User: A tryptophan sits on a loop at the edge of an otherwise helical site. It belongs to the target, a winged helix DNA-binding protein from Pasteurellaceae, possibly just one domain of it.

Target: MQQIQHNINALFNHFNEIIGLYRQLAKRLGVGYNTLAVLYCIYFHGQCTQKMIGESWWLPKQTVNNLTQEMLGKGWLEQVDDASPRRGKLLRFTAEGLAFAEPIVQAVMQAERATFTALGDEHCEMMLGVTARYAELFKHYSNLNTDAE

Starting minibinder, 71 residues: SSSFFASGMPLKYAMFMQELMNYPRYGMGKPDDEKSKEMRKRILSTLKSMKEESGNELVAKLYDTFKDIFQ

Computed backbone of the complex, before any changes:
């Protein structure tokens, strides 16, 4: 009983610590966590709408708008021209914006790559498999009072 | 393929797991308070993003499972 509760608490704390390490890394790289998320999203996809950024990274619409408008004003972002104006305006880095963003994003990506290379493909697949099994068991037991079987 | 390591995926996985570990305390089953509804949306949105970006079959299964749980 107490060991199960300890394990649950430890899992929550471990993932919370991992997220905290990303926040610390962003600080070391000279940016806020929300700024890092915006840079990462645009860098990974090449171009993004504000909606994509906000939904993918759980950022409030006002936060995404403030950050992207600031970057547009600094000449770091530009809007992509398209034949259907006003449909999901896509943002991408300018040359100056990329020069700012790339070393920051690459430092994070390099740390992630090194971590998961050291962890190894087998452990990464086990993580996903255990997570999927957990989801199946949670589905079963969270619905016991509503399921006759 | 190891598309799970695509840019941003490890952080998204950590975000999903943190939210999941916290969910049973605030939103057991499908409670209708706003905090629980927001948690369910974040869990599904993160999993959908991970599925679309990775193409990973286990991630797709995770997404389908939680979509069913939260229905």
């Amino acid at each position: 009983m107490q060991q199960i509760q300890h394990n649950i608490n430890a899992l929550f704390n471990h993932f919370n610590e991992i997220i905290g390490l990303y926040r610390q890394l962003a600080k070391r790289l000279g940016v806020g966590y929300n700024t890092l998320a915006v840079l990462y999203c645009i860098y990974f996809h090449g171009q993004c709408t504000q909606k994509m950024i906000g939904e993918s990274w759980w950022l409030p619409k006002q936060t995404v708008n403030n950050l992207t408008q600031e970057m547009l004003g600094k000449g770091w972002l530009e809007q992509v021209d398209d034949a259907s104006p006003r449909r999901g305006k896509l943002l991408r880095f300018t040359a100056e914006g990329l020069a700012f963003a790339e070393p920051i994003v690459q430092a994070v990506m390099q740390a992630e790559r090194a971590t998961f290379t050291a962890l190894g493909d087998e452990h990464c697949e086990m993580m996903l498999g255990v997570t999927a099994r957990y989801a199946e068991l949670f589905k079963h037991y969270s619905n016991l009072n509503t399921d006759a079987e | 393929s190891s598309s799970f390591f695509a840019s941003g995926m490890p952080l998204k996985y950590a975000m999903f797991m943190q939210e999941l570990m916290n969910y049973p305390r605030y939103g057991m089953g499908k409670p209708d308070d706003e905090k629980s509804k927001e948690m369910r949306k974040r869990i599904l949105s993160t999993l959908k993003s991970m599925k679309e970006e990775s193409g990973n079959e286990l991630v797709a299964k995770l997404y389908d499972t939680f979509k069913d749980i939260f229905q």

What kind of evidence is there for swaps in this binder?

Reply: Every structure and binding outcome here is computed, and none is measured. Each design is compared with the parent, the best design up to that point.

User: The binder's Y13, in helix 2, lies against target F15, M127 and T131, hydrogen-bonding to T131 and the M127 backbone. Does Y13D make a better binder?

Reply: No, a far worse one is predicted, with no reliable placement on the target. Aspartate probably leaves the ring's space empty and puts a charge among greasy side chains.

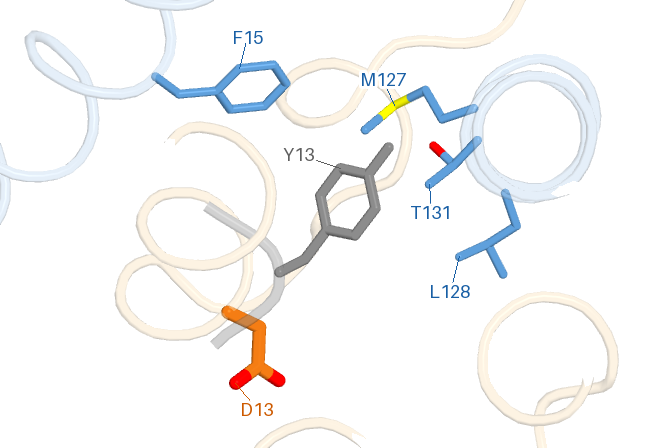
Y13D overlaid on the parent's pose, with the old side chain gray, the new one orange, and target F15, M127, L128 and T131 blue. These views use one predicted model apiece and draw its polar contacts as dashes; some don't hold up in repeat predictions, and the text doesn't count them.

User: K61, in binder helix 4, forms a salt bridge with target E136. Before I order K61Y, does it hurt binding?

Reply: No, it's predicted to be essentially neutral. Tyrosine rests against target A132 instead, so the bridge seems dispensable or the new contact offsets it. The parent stays.

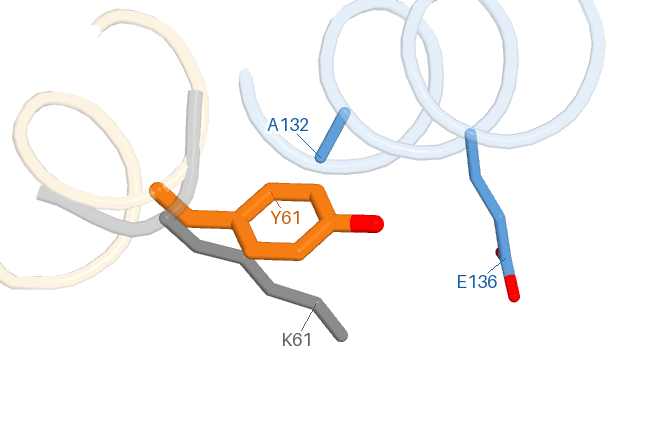
K61Y with target A132 and E136.

User: P10, in binder helix 2, touches target E112 and F116. What's the binding verdict on P10E?

Reply: Unfavorable: much weaker predicted binding, and no dependable pose. An acid next to the target's acidic E112 is a likely source of repulsion.

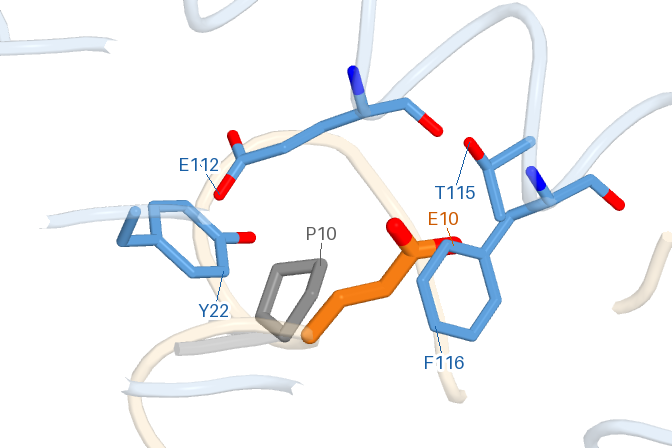
P10E on the parent's pose, with target Y22, E112 and F116.

User: Further along that helix, M15 leans on target W57. Does M15S improve the binder?

Reply: No, it's predicted to be worse, and its placement is uncertain. Serine is probably too short and polar to cover the tryptophan ring.

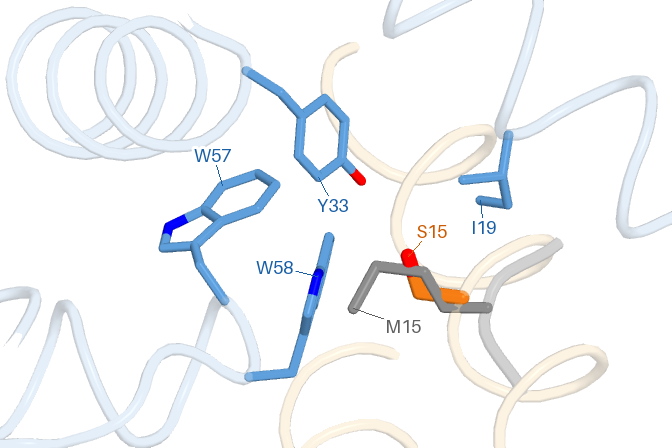
M15S with target I19, W57 and W58.

User: Would Y13W hurt binding? It keeps an aromatic where tyrosine meets target F15, M127 and T131.

Reply: Yes, predicted binding suffers, and no clear pose emerges. Tryptophan is bulkier and lacks the hydroxyl, so aromatic character alone seems insufficient.

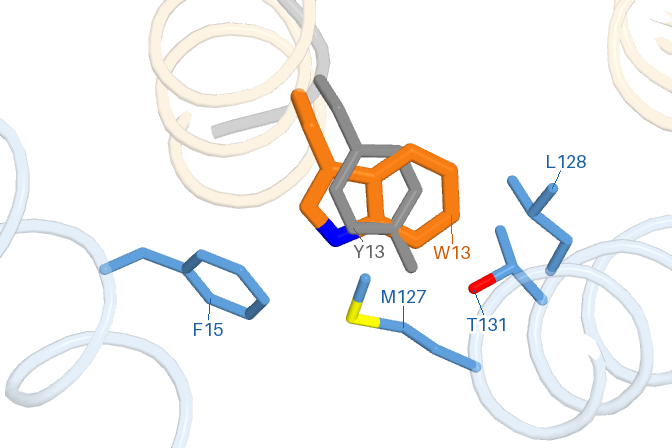
Y13W with target F15, M127 and T131.

User: What's the verdict on Y13W plus M15Y, which also replaces the methionine against target W57?

Reply: Unfavorable: far weaker in the prediction, with no settled pose. The drop exceeds that of Y13W alone, suggesting that a rigid ring at binder position 15 adds strain, at least in this pairing.

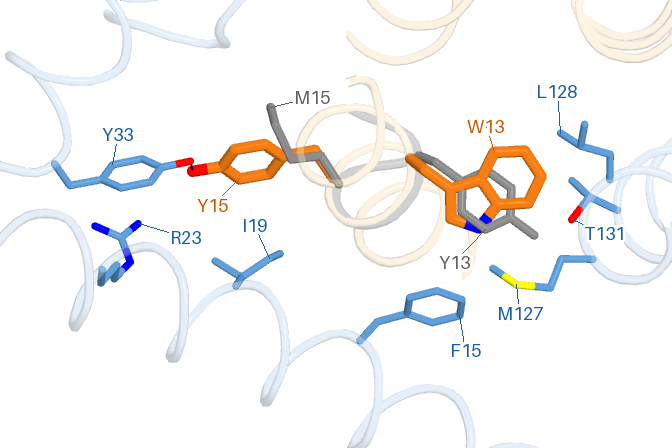
Y13W and M15Y with target F15, I19, Y33, M127 and T131.

User: F5, in binder helix 1, nestles against target F116 and C124, while E19 in helix 2 has no consistent partner. Do F5Y and E19V make a better binder?

Reply: No, a much worse one is expected, and it can't be placed reliably. Burying a hydroxyl in that greasy patch may be costly, but neither swap is tested alone.

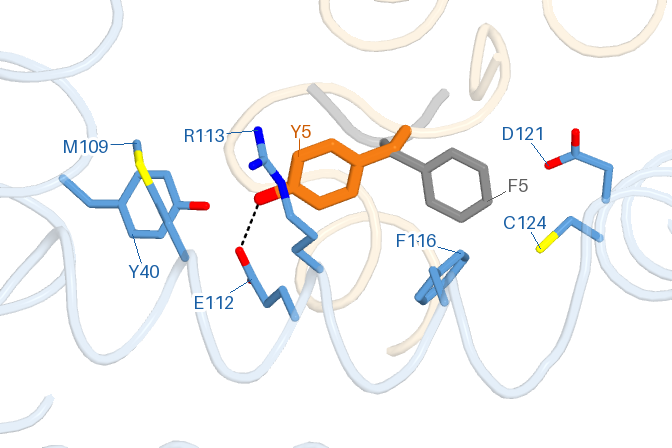
F5Y with target E112, R113, F116 and C124.

User: The binder's loop residue G8 grazes target Y40, W57 and E112. Its K12, in helix 2, lies along target W57 and hydrogen-bonds to S56. Do G8I and K12V hurt?

Reply: Yes, modelled binding suffers badly, and the pose is unresolved. Isoleucine may crowd a tight turn, while valine lacks lysine's reach and amino group. Either could be responsible.

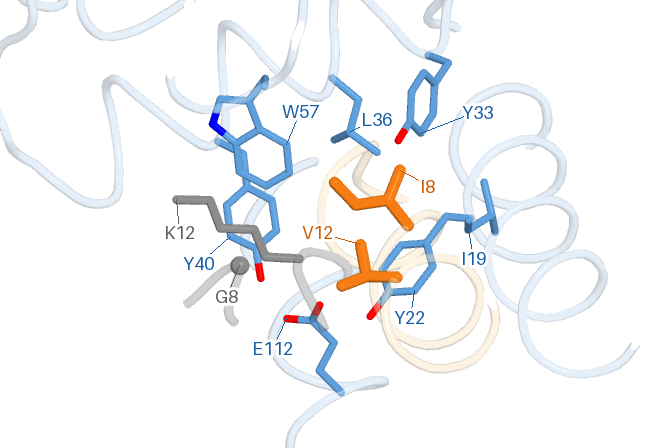
G8I and K12V on the parent's pose, with target Y33, Y40, W57 and E112.

User: In binder helix 4, L58 meets target L128. What's the verdict on L58N?

Reply: Indifferent: no real predicted change, so the parent stays. Asparagine touches target L128 and G129. Elsewhere, binder N56 gains a hydrogen bond to target E125, while binder K12 loses its bond to target S56. Similar size may let asparagine stand in for leucine.

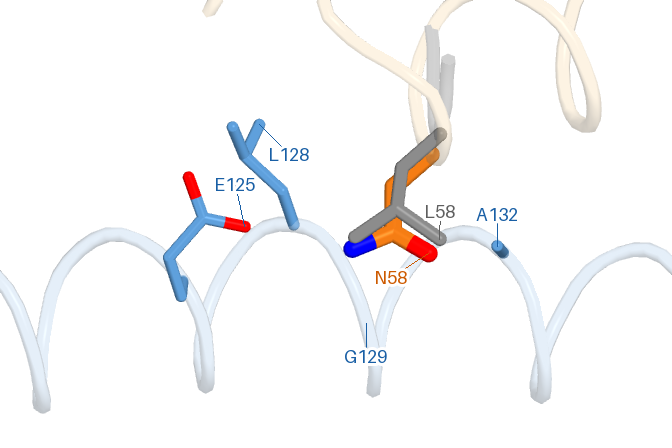
L58N with target E125, L128 and G129.

User: Y23 in binder helix 2 and I69 in helix 4 both touch target F138, and I69 also reaches target K139. Are Y23V and I69Y an improvement?

Reply: No, predicted binding is worse, with no trustworthy pose. Shrinking one side chain and enlarging the other may spoil the fit around F138, though their effects can't be separated.

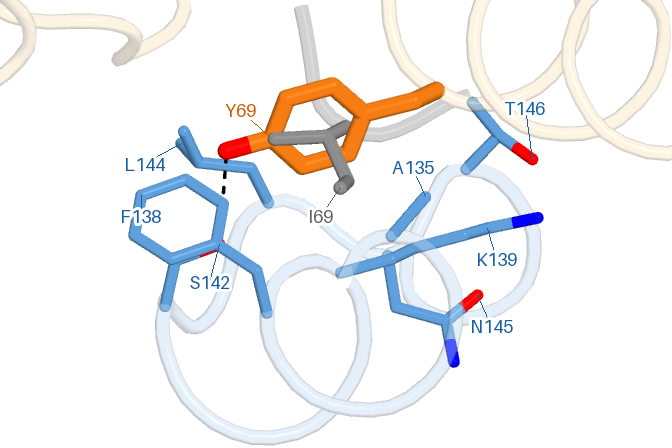
I69Y with target A135, F138 and K139.

User: A6, in binder helix 1, makes no lasting contact. E53, in helix 3, touches target F44 and H45 and hydrogen-bonds to H45. Do A6L and E53L hurt binding?

Reply: No, they're actually predicted to help, and this design becomes the parent. L6 reaches target R113, and L53 stays against F44 and H45 without the hydrogen bond. Leucine plausibly suits both those rings and arginine's hydrocarbon stem, but the credit belongs to the pair.

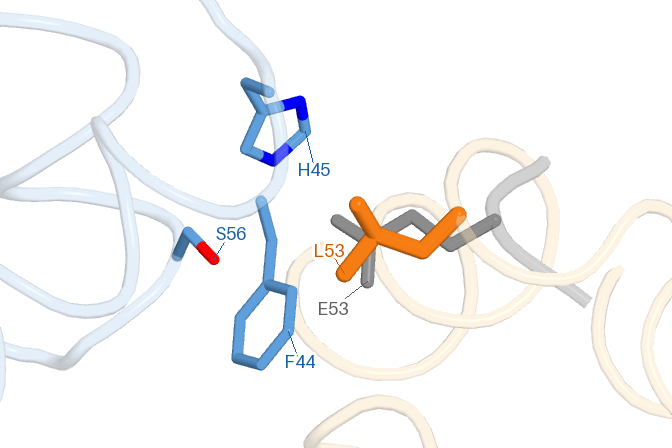
E53L with target F44, H45 and S56.

User: K41, in binder helix 3, has no regular target partner, and L62 in helix 4 touches target T131. What's the verdict on K41E with L62I?

Reply: Favorable: stronger predicted binding, and both carry forward. I62 touches target T131 and A132, while E41 still has no steady contact. Binder L11 and M15 now reach target I19, and the K61 salt bridge to target E136 returns, though binder K12 and R25 lose hydrogen bonds. The helices may seat better, but neither swap is isolated.

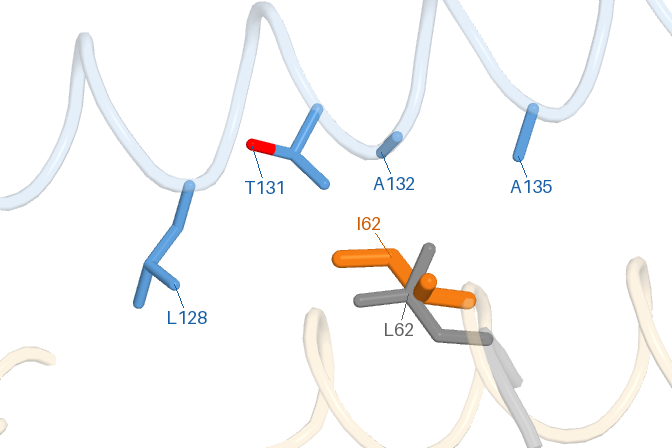
L62I with target L128, T131 and A132.

User: Binder M15 now touches target I19, W57 and W58, and L20 in the same helix meets target Y134. Do M15S and L20F make a better binder?

Reply: No, a worse one is predicted. S15 keeps only W58, while F20 spans Y134 and F138. Since M15S also loses on its own in the starting design, the shortened side chain is the likelier cause.

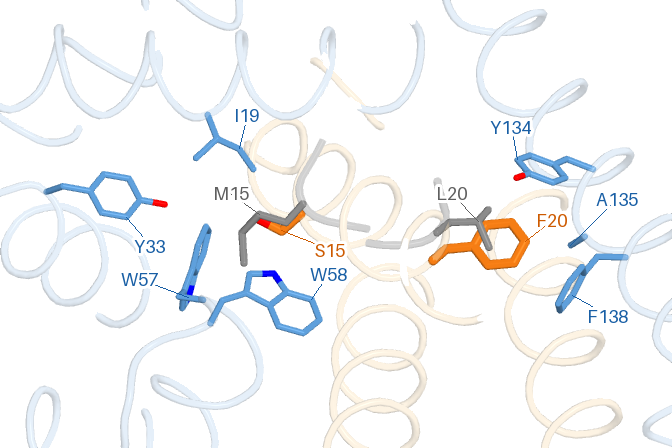
M15S and L20F with target I19, W57, W58, Y134 and F138.

User: Would M15R hurt? It puts another long side chain where methionine meets target I19, W57 and W58.

Reply: Yes, binding is expected to suffer. Arginine keeps I19 and W58, loses W57 and brings its positive charge near target R23. The spot seems to prefer a flexible, uncharged, greasy chain.

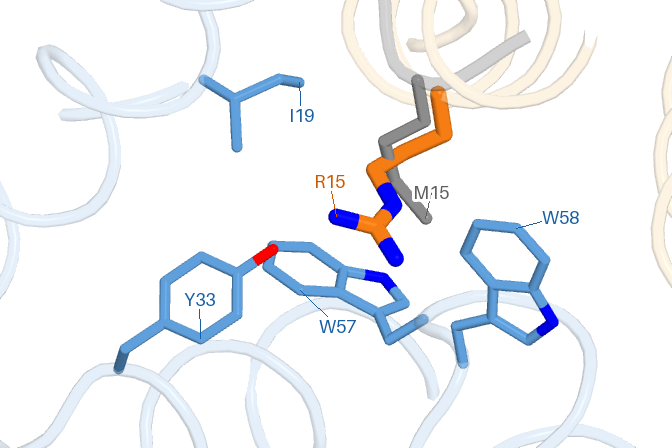
M15R with target I19, W57 and W58.

User: In this parent, the backbone of binder G8 hydrogen-bonds to target Y40, and the binder's loop residue N56 brushes target L128. What's the verdict on G8V with N56I?

Reply: Unfavorable: far weaker predicted binding, without a credible pose. Both designs with a branched residue at position 8 fare badly, hinting that the turn needs glycine, but each carries another swap.

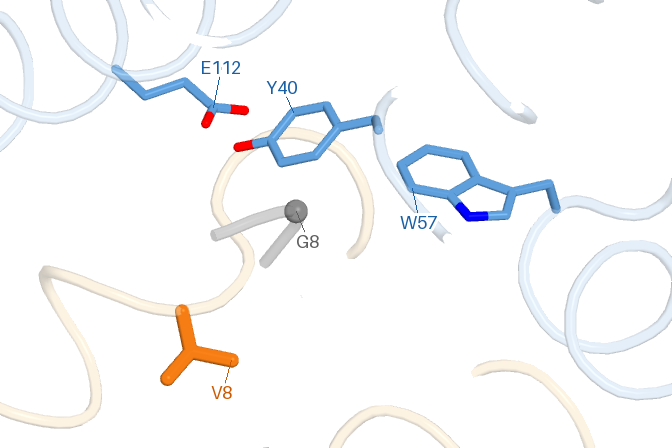
G8V on the parent's pose, with target Y40, W57 and E112.

User: Binder L58 still rests on target L128. Does L58Y make a better binder?

Reply: No, a far worse one is predicted. Tyrosine touches target E125, L128 and G129, but binder G8 loses its bond to target Y40. The contacts don't explain so large a drop; the ring may shift the binder in a way asparagine doesn't.

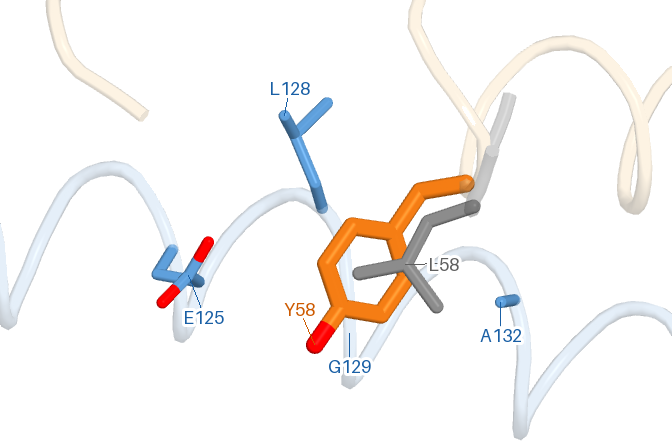
L58Y with target E125, L128 and G129.

User: Before I order P10G, does replacing the proline against target E112 and F116 hurt binding?

Reply: No, it helps in the prediction, giving a new parent. The backbones of binder G10 and L11 hydrogen-bond to target E112, and L11's also bonds to target Y22, although binder S7 and G8 lose their contacts with target F44 and Y40. Glycine has the backbone NH that proline lacks, and probably lets the helix approach E112 without the repulsion glutamate brings.

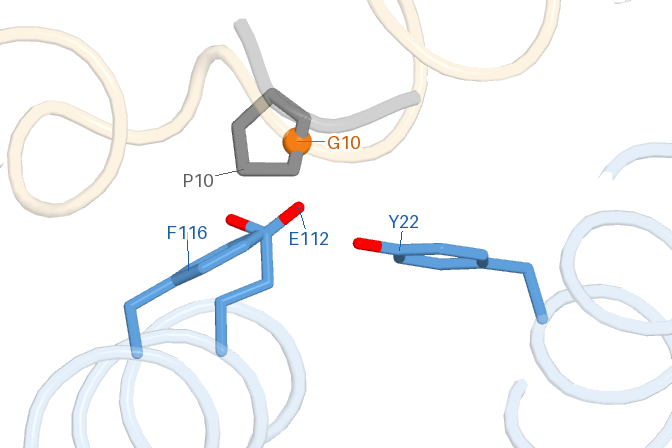
P10G with target Y22, E112 and F116.

User: Binder Y13 now lies against target F15, M127 and L128, keeping its bonds to M127 and T131, and N56 still skims target L128. What's the verdict on Y13H with N56Q?

Reply: Unfavorable: much weaker modelled binding, and an uncertain pose. Histidine is probably too short to reproduce tyrosine's bonds. That fits the other swaps at position 13, though N56Q may contribute.

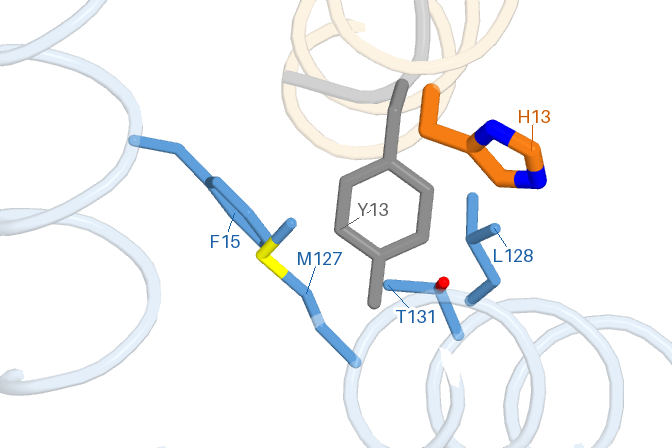
Y13H with target F15, M127, L128 and T131.

User: S1, at the binder's tip, touches target E125, and binder L58 sits against target L128 and A132. Do S1H and L58F improve things?

Reply: No, predicted binding is worse. H1 only grazes target D121 and E125, F58 loses A132, and binder F5 slips off L128. As with L58Y, a ring may be too bulky here, but S1H could share the blame.

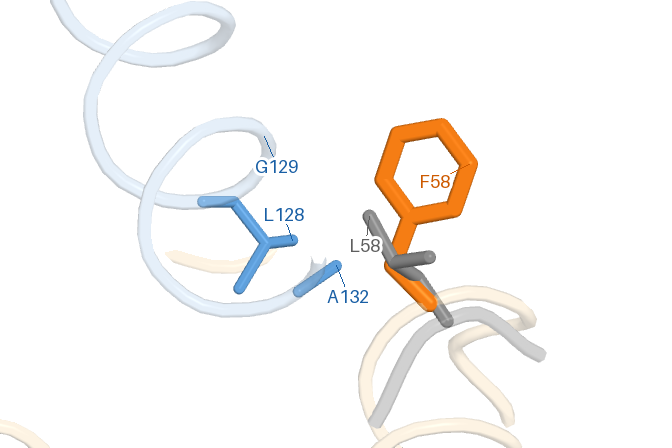
L58F with target L128, G129 and A132.

User: Which design comes out best overall?

Reply: The one carrying A6L, P10G, K41E, E53L and L62I. It is predicted to bind far better than the start, with a confidently modelled interface.

Final sequence: SSSFFLSGMGLKYAMFMQELMNYPRYGMGKPDDEKSKEMRERILSTLKSMKELSGNELVAKIYDTFKDIFQ

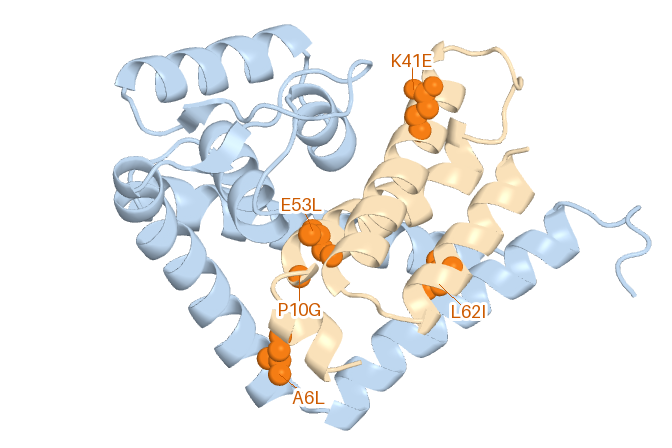
The final complex, with the target pale blue, the binder pale orange and the side chains that differ from the start as orange spheres.

User: So what does this target want from a binder?

Reply: The predictions favor an interface built around binder helix 2. They favor tyrosine at 13, filling the space by target F15 and bonding to M127 and T131; methionine at 15, against target W57 and W58; and glycine at 10, with backbone NH groups available to target E112.

Around that core, they favor leucines at 6 and 53, facing target R113 and F44, and isoleucine at 62, facing target T131 and A132, alongside glutamate at 41, though all these arrive in pairs. Paired swaps also argue tentatively for keeping binder F5, G8, K12, Y23 and I69. Position 61 tolerates tyrosine, and 58 tolerates asparagine.

They disfavor an acid at 10, any of the tested replacements at 13, a short polar or positively charged side chain at 15, and an aromatic ring at 58.